User: The target is a bacterial DUF3253 domain-containing protein.

Target sequence: MKPAESTIRATIASLLKERGLGKTICPSEVARAIAGDTRRDWEPWMQQVRDTAAAMADEGSLQVTQRGHAVNAATAKGPIRLRLR

Starting nanobody, numbered sequentially along the chain: QVQLQESGGGSVQAGGSLRLSCVASGSISGINSMDWYRQAPGKQRELVAGILRRGVTLYGDFVKGRFTISRDNAKNTVYLQMDSLKPEDTAVYYCAAIRFVTPTSEIEYWGHGTQVTVSS

Predicted structure:
Amino acid sequence: MKPAESTIRATIASLLKERGLGKTICPSEVARAIAGDTRRDWEPWMQQVRDTAAAMADEGSLQVTQRGHAVNAATAKGPIRLRLR
Amino acid sequence: QVQLQESGGGSVQAGGSLRLSCVASGSISGINSMDWYRQAPGKQRELVAGILRRGVTLYGDFVKGRFTISRDNAKNTVYLQMDSLKPEDTAVYYCAAIRFVTPTSEIEYWGHGTQVTVSS
């Protein structure tokens, strides 16, 4: 597993555990945790965060929704929410 | 350009505790993550714990609350408090620093490792 993917997976798990059961985060929270708060620094991370979230959903560890409906994080357009399953 | 020096390894009985330290020096301003990895004989190197620049902590699944990573930014030092140690925790523990140049390109800096041995 690539270091970036491993870091993203662990970051998603850590942020959601801290947030509490039933709560959600968005991909940009993950990107900012890794790369910092400057948009130029975190924005390039967004697609890899979405791709990783999609892989976690396929494995059954994560739920990805948009407007309350399950979506594919890698391809969905617009804001999405991540939740531990 | 980044040097990492681990300390605090040793031998303990099962149920015991150890505290590992990793001091970073050199060009450390670009580091995104400071991590502990371990490698037991015949096994692949695996993530134990990490701490991101913003302070988010990461743990490998096997840790199950037994280890705690922390950081002292004034000393450029990262600590791993290891409690409730088991013989299966026996490994060489490595400090690592990761600088992400891009999401697909990184520079990794590694310490020399410190041995942890847990007897039954």

Reply: All structures and binding outcomes discussed here come from a prediction model, not from measurements.

User: What does the nanobody mutation R54->Y, in CDR2, do as a first step?

Reply: The predicted effect is neutral, so the parent sequence stays as it is. Arginine rests against target A33, whereas tyrosine lies along I34, A35 and G36, where a target helix gives way to a loop. Meanwhile, binder N32 loses its hydrogen bond to the target I34 backbone, binder L52 leaves A33, and binder F100 leaves I34. These losses may offset the new packing.

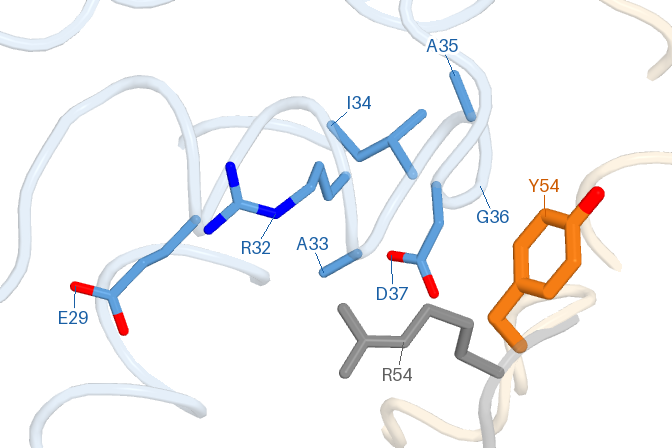
R54->Y near target A33 to G36, with the old side chain in gray, the new one in orange and target residues in blue. Dashes in these pictures mark polar contacts in a single prediction; the text goes by what most predictions agree on, which may be fewer bonds.

User: What about N32->D in CDR1?

Reply: It brings a large predicted gain, and D32 joins the parent sequence. Asparagine hydrogen-bonds to the backbone of target I34. Aspartate, similar in size but negatively charged, has no consistent partner on the target, and binder L52 also loses touch with target A33. These contact changes do not explain the improvement.

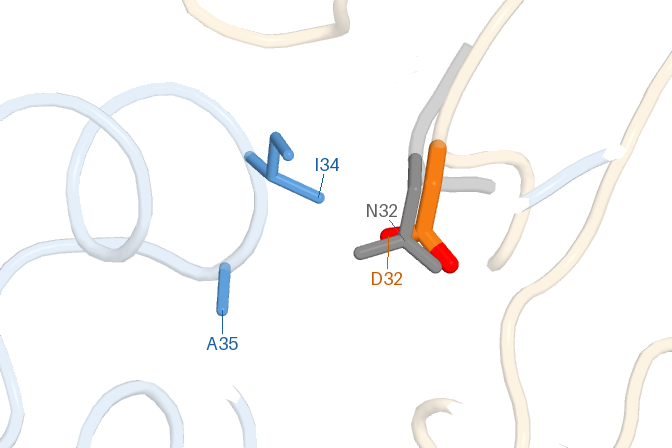
N32->D beside target I34 and A35.

User: How does F100->S in CDR3 fare?

Reply: It is predicted to destabilize the complex greatly and is not kept. Phenylalanine touches target P3, A4, T7, I34 and W45, bridging helical segments that are far apart in sequence. With serine, the model cannot place the nanobody reliably. A small polar side chain probably leaves this largely hydrophobic patch unfilled.

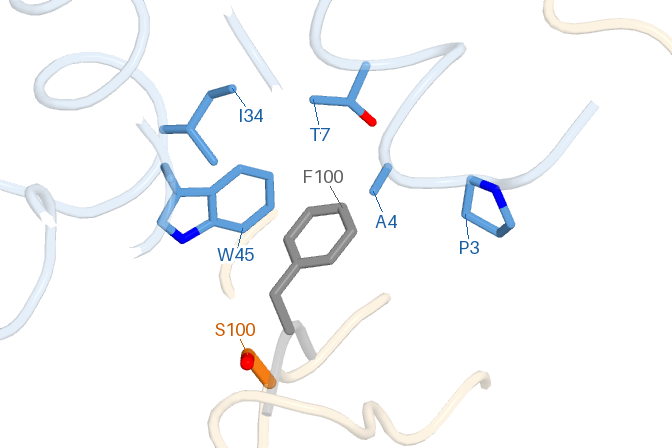
F100->S among target P3, A4, T7, I34 and W45, with the variant overlaid on the parent's pose.

User: And F100->W at the same position?

Reply: This variant is far less likely to bind, by the model, so F100 stays. Tryptophan still reaches target P3, A4, T7 and W45 but misses I34, and binder R54 loses its contact with target G36. The larger ring system may sit differently, suggesting that aromatic character alone is not enough.

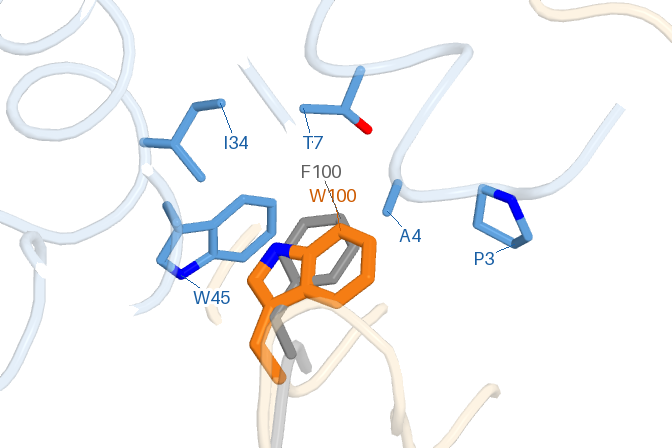
F100->W with target P3, A4, T7, I34 and W45.

User: What happens with F100->V?

Reply: The predicted effect is strongly negative, and the mutation is dropped. Valine contacts target P44 and W45, giving up P3, A4, T7 and I34 as the nanobody shifts. Binder D32 now meets target W45, binder R53 hydrogen-bonds to the A35 backbone, and binder E106 moves from P3 to A4. Binder T57 loses its hydrogen bond to target S14, and binder P103 leaves W45. Valine is hydrophobic but seems too short to hold the original arrangement.

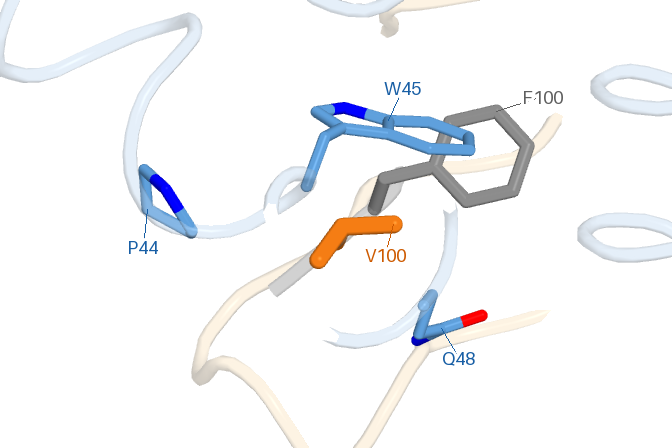
F100->V near target P44, W45 and Q48, with the old binder overlaid on the new pose.

User: The next step is P103->A, also in CDR3. What is the result?

Reply: Predicted binding is essentially unchanged, and the parent sequence keeps proline. Its ring lies against target P44 and W45, while alanine touches only W45. Neither the ring nor the P44 contact appears essential.

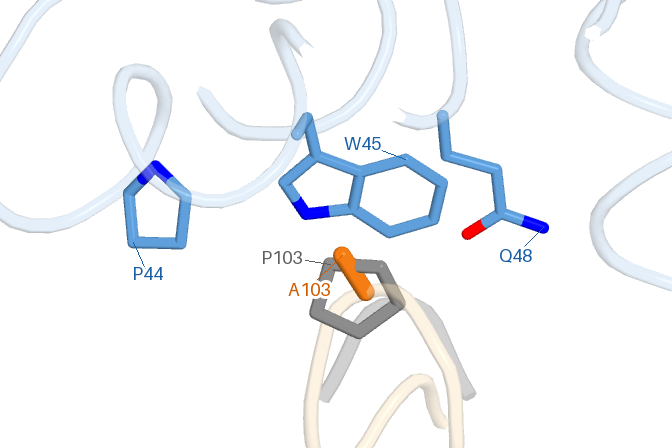
P103->A beside target P44, W45 and Q48.

User: How about P103->V?

Reply: That is a large predicted loss, so it is set aside. Like alanine, valine keeps target W45 and loses P44, so the contacts alone cannot account for the difference. Its side chain branches close to the backbone, which might crowd the site or alter the loop's shape.

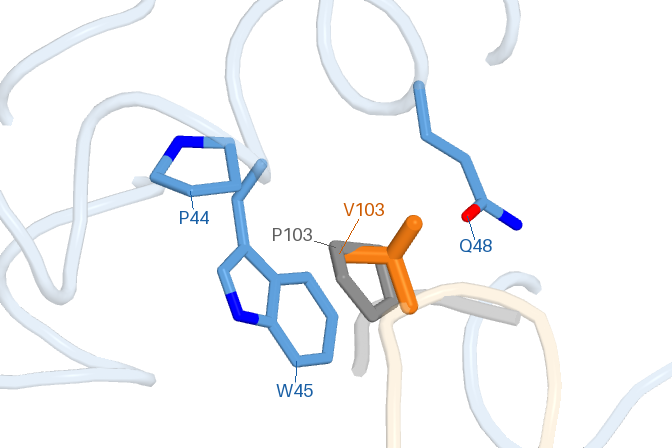
P103->V with target P44, W45 and Q48.

User: And P103->D?

Reply: By the model, this nanobody is much less likely to bind, and P103 remains. Proline's contacts with target P44 and W45 give way to an uncertain binding arrangement. A carboxylate is costly to remove from water and probably suits these nonpolar rings poorly.

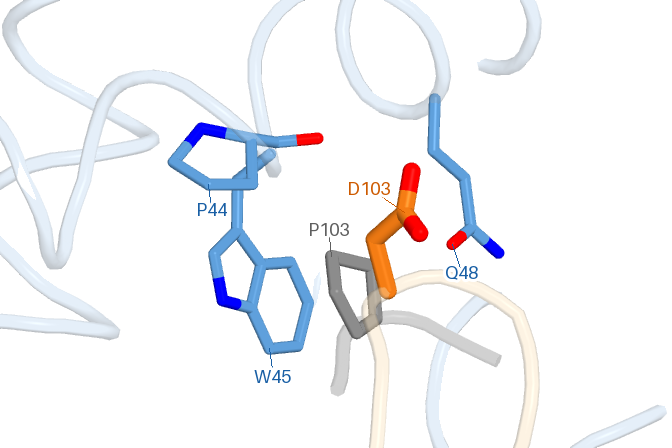
P103->D near target P44, W45 and Q48.

User: What does R54->Y do with D32 in the parent sequence?

Reply: It is predicted to stabilize the complex, and Y54 is carried forward alongside D32. In this background, arginine touches target G36 and forms a salt bridge with D37. Tyrosine trades that charge pairing for packing along target I34, A35 and G36, where small residues may let a flat ring lie close. This time no other contacts are lost, which could explain why a previously neutral mutation now helps.

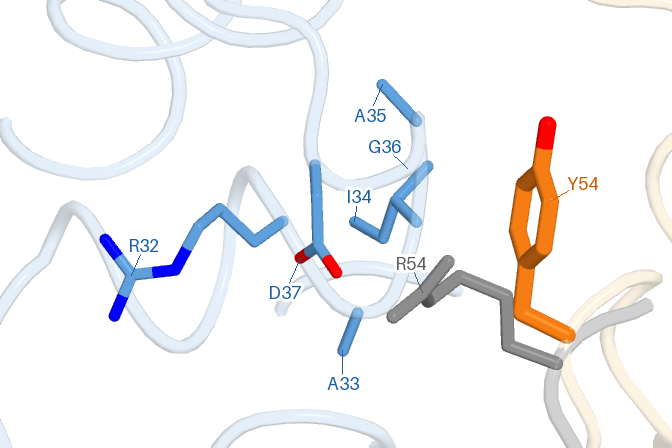
R54->Y beside target I34, A35, G36 and D37.

User: What comes of L58->K in CDR2?

Reply: The predicted effect is negative, so leucine stays. It sits against A10 and T11 on a target helix. Lysine keeps A10 and hydrogen-bonds to target T7 but loses T11, while binder E108 loses contact with target P3. The new polar bond apparently does not make up for leucine's nonpolar packing.

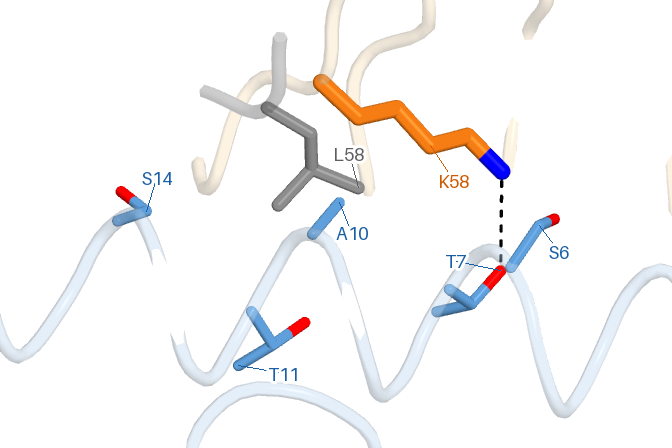
L58->K near target T7, A10 and T11.

User: How does F100->V behave now that Y54 is present?

Reply: Again it is a large predicted loss and is discarded. Phenylalanine still spans target P3, A4, T7, I34 and W45 in the parent, while the valine variant has no dependable placement. Y54 does not seem able to compensate for the missing ring.

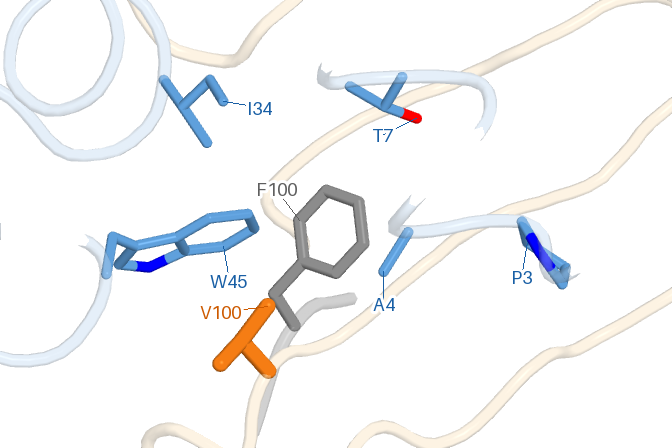
F100->V among target P3, A4, T7, I34 and W45.

User: What about L52->V in CDR2?

Reply: It is predicted to destabilize the complex severely, so L52 is retained. Leucine leans on target I34, which binder Y54 and F100 also touch. With valine, the model is unsure how the proteins meet. The shorter side chain may fail to complete this hydrophobic cluster.

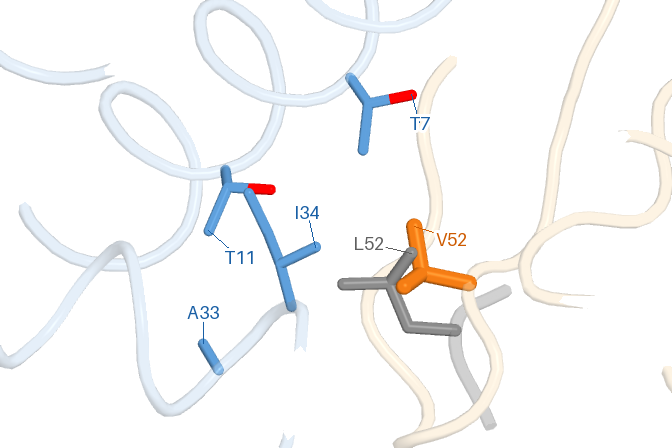
L52->V with target T7, T11, A33 and I34.

User: And L52->Y?

Reply: The predicted effect is strongly negative here too, leaving the parent sequence unchanged. Where leucine meets target I34, tyrosine yields no well-defined complex. Its ring may be too bulky or its hydroxyl poorly placed. Together with valine, it suggests a space closely matched to leucine.

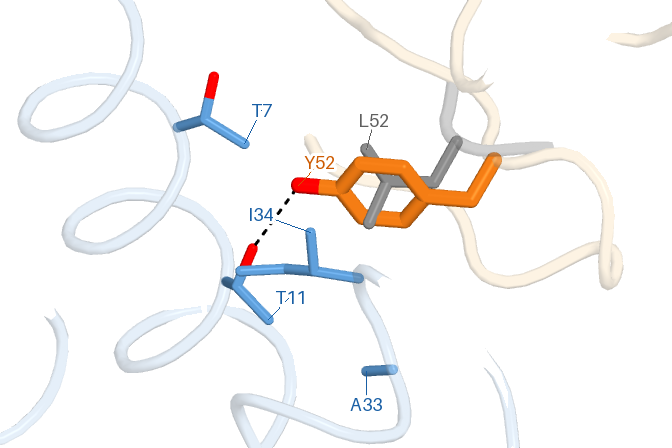
L52->Y near target T7, T11, A33 and I34.

User: Back in CDR3, what does F100->Q do?

Reply: Binding becomes far less likely, by the model, and the mutation is not adopted. No trustworthy arrangement replaces phenylalanine's contacts with target P3, A4, T7, I34 and W45. Glutamine has more reach than serine or valine, but its flexible, polar side chain is probably a poor substitute for a flat hydrophobic ring.

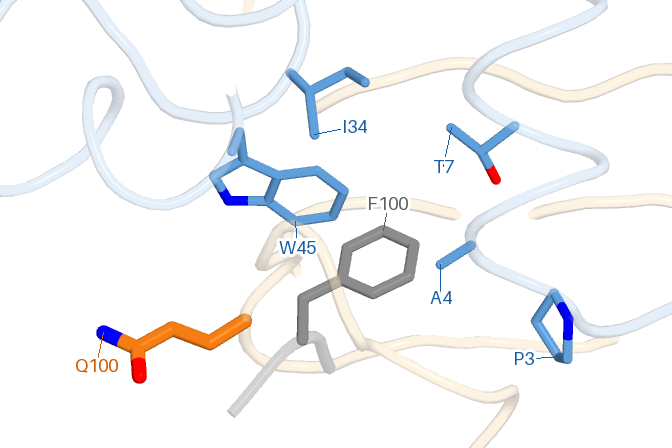
F100->Q among target P3, A4, T7, I34 and W45, with the variant superimposed on the parent's pose.

User: How does the step Y59->V, in CDR2, turn out?

Reply: It makes no appreciable predicted difference, so Y59 stays. Tyrosine has no persistent contact with the target, and valine only grazes target S14. Binder V56 gains a contact with target L15, without evident benefit. Position 59 appears peripheral to the interface.

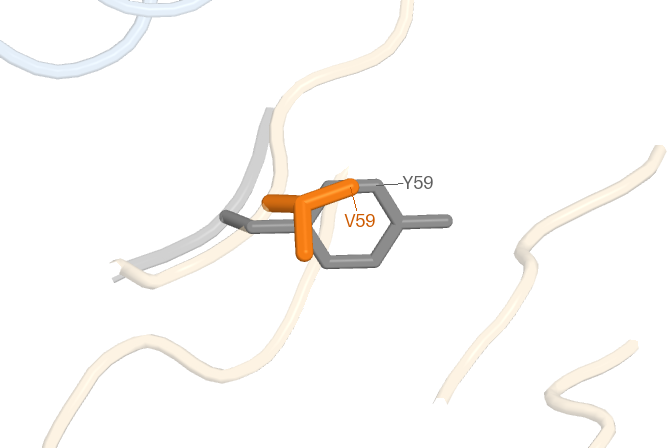
Y59->V, with no target residue near enough to be drawn.

User: What is the effect of P103->M in CDR3?

Reply: It is a predicted loss, and proline is kept. Methionine preserves the contacts with target P44 and W45 but lacks the backbone hydrogen bond to Q48 that proline makes in this parent. Binder T57 loses its bond to target S14, and binder E108 leaves P3. In exchange, binder L52 reaches target A33, and the backbones of binder Y59 and T104 bond to target S14 and the A4 backbone, respectively. The long, flexible side chain may nudge the interface into a less favorable fit.

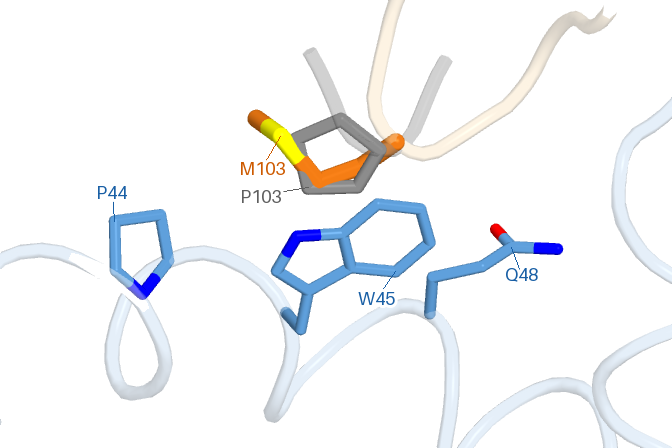
P103->M beside target P44, W45 and Q48.

User: Which design is best overall?

Reply: The nanobody carrying N32->D and R54->Y is far more likely to bind than the starting one, by the model, and its interface is predicted with confidence.

Final sequence: QVQLQESGGGSVQAGGSLRLSCVASGSISGIDSMDWYRQAPGKQRELVAGILRYGVTLYGDFVKGRFTISRDNAKNTVYLQMDSLKPEDTAVYYCAAIRFVTPTSEIEYWGHGTQVTVSS

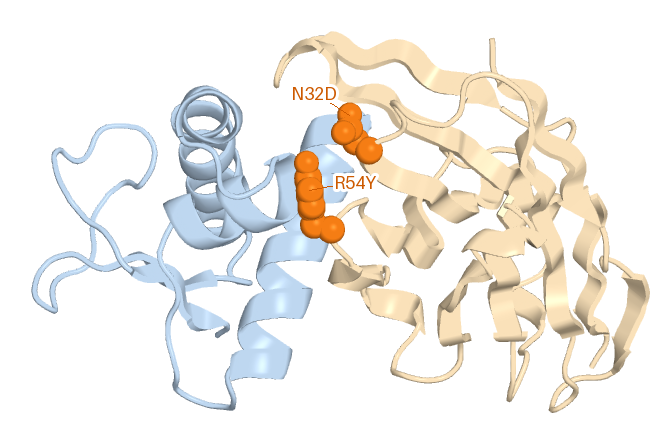
The whole final complex, with the target in pale blue, the binder in pale orange and the side chains from N32->D and R54->Y as orange spheres.

User: What does this target want from a binder?

Reply: The predictions favor a closely fitted hydrophobic cluster around target I34. Binder F100 links that residue to target P3, A4, T7 and W45, with L52 alongside and Y54 extending over A35 and G36. Tyrosine at 54 is favored only once D32 is present, and D32 gives the largest predicted gain despite lacking a consistent contact.

Around this cluster, binder L58 covers target A10 and T11, the binder T57 backbone bonds to S14, and binder E106 and E108 touch P3. Facing target P44 and W45, binder position 103 does best with compact proline or alanine, while position 59 tolerates valine.

The predictions argue against smaller, polar or larger replacements for F100, valine or tyrosine at 52, lysine at 58, and valine, aspartate or methionine at 103. On this surface, side-chain shape appears to matter as well as hydrophobicity.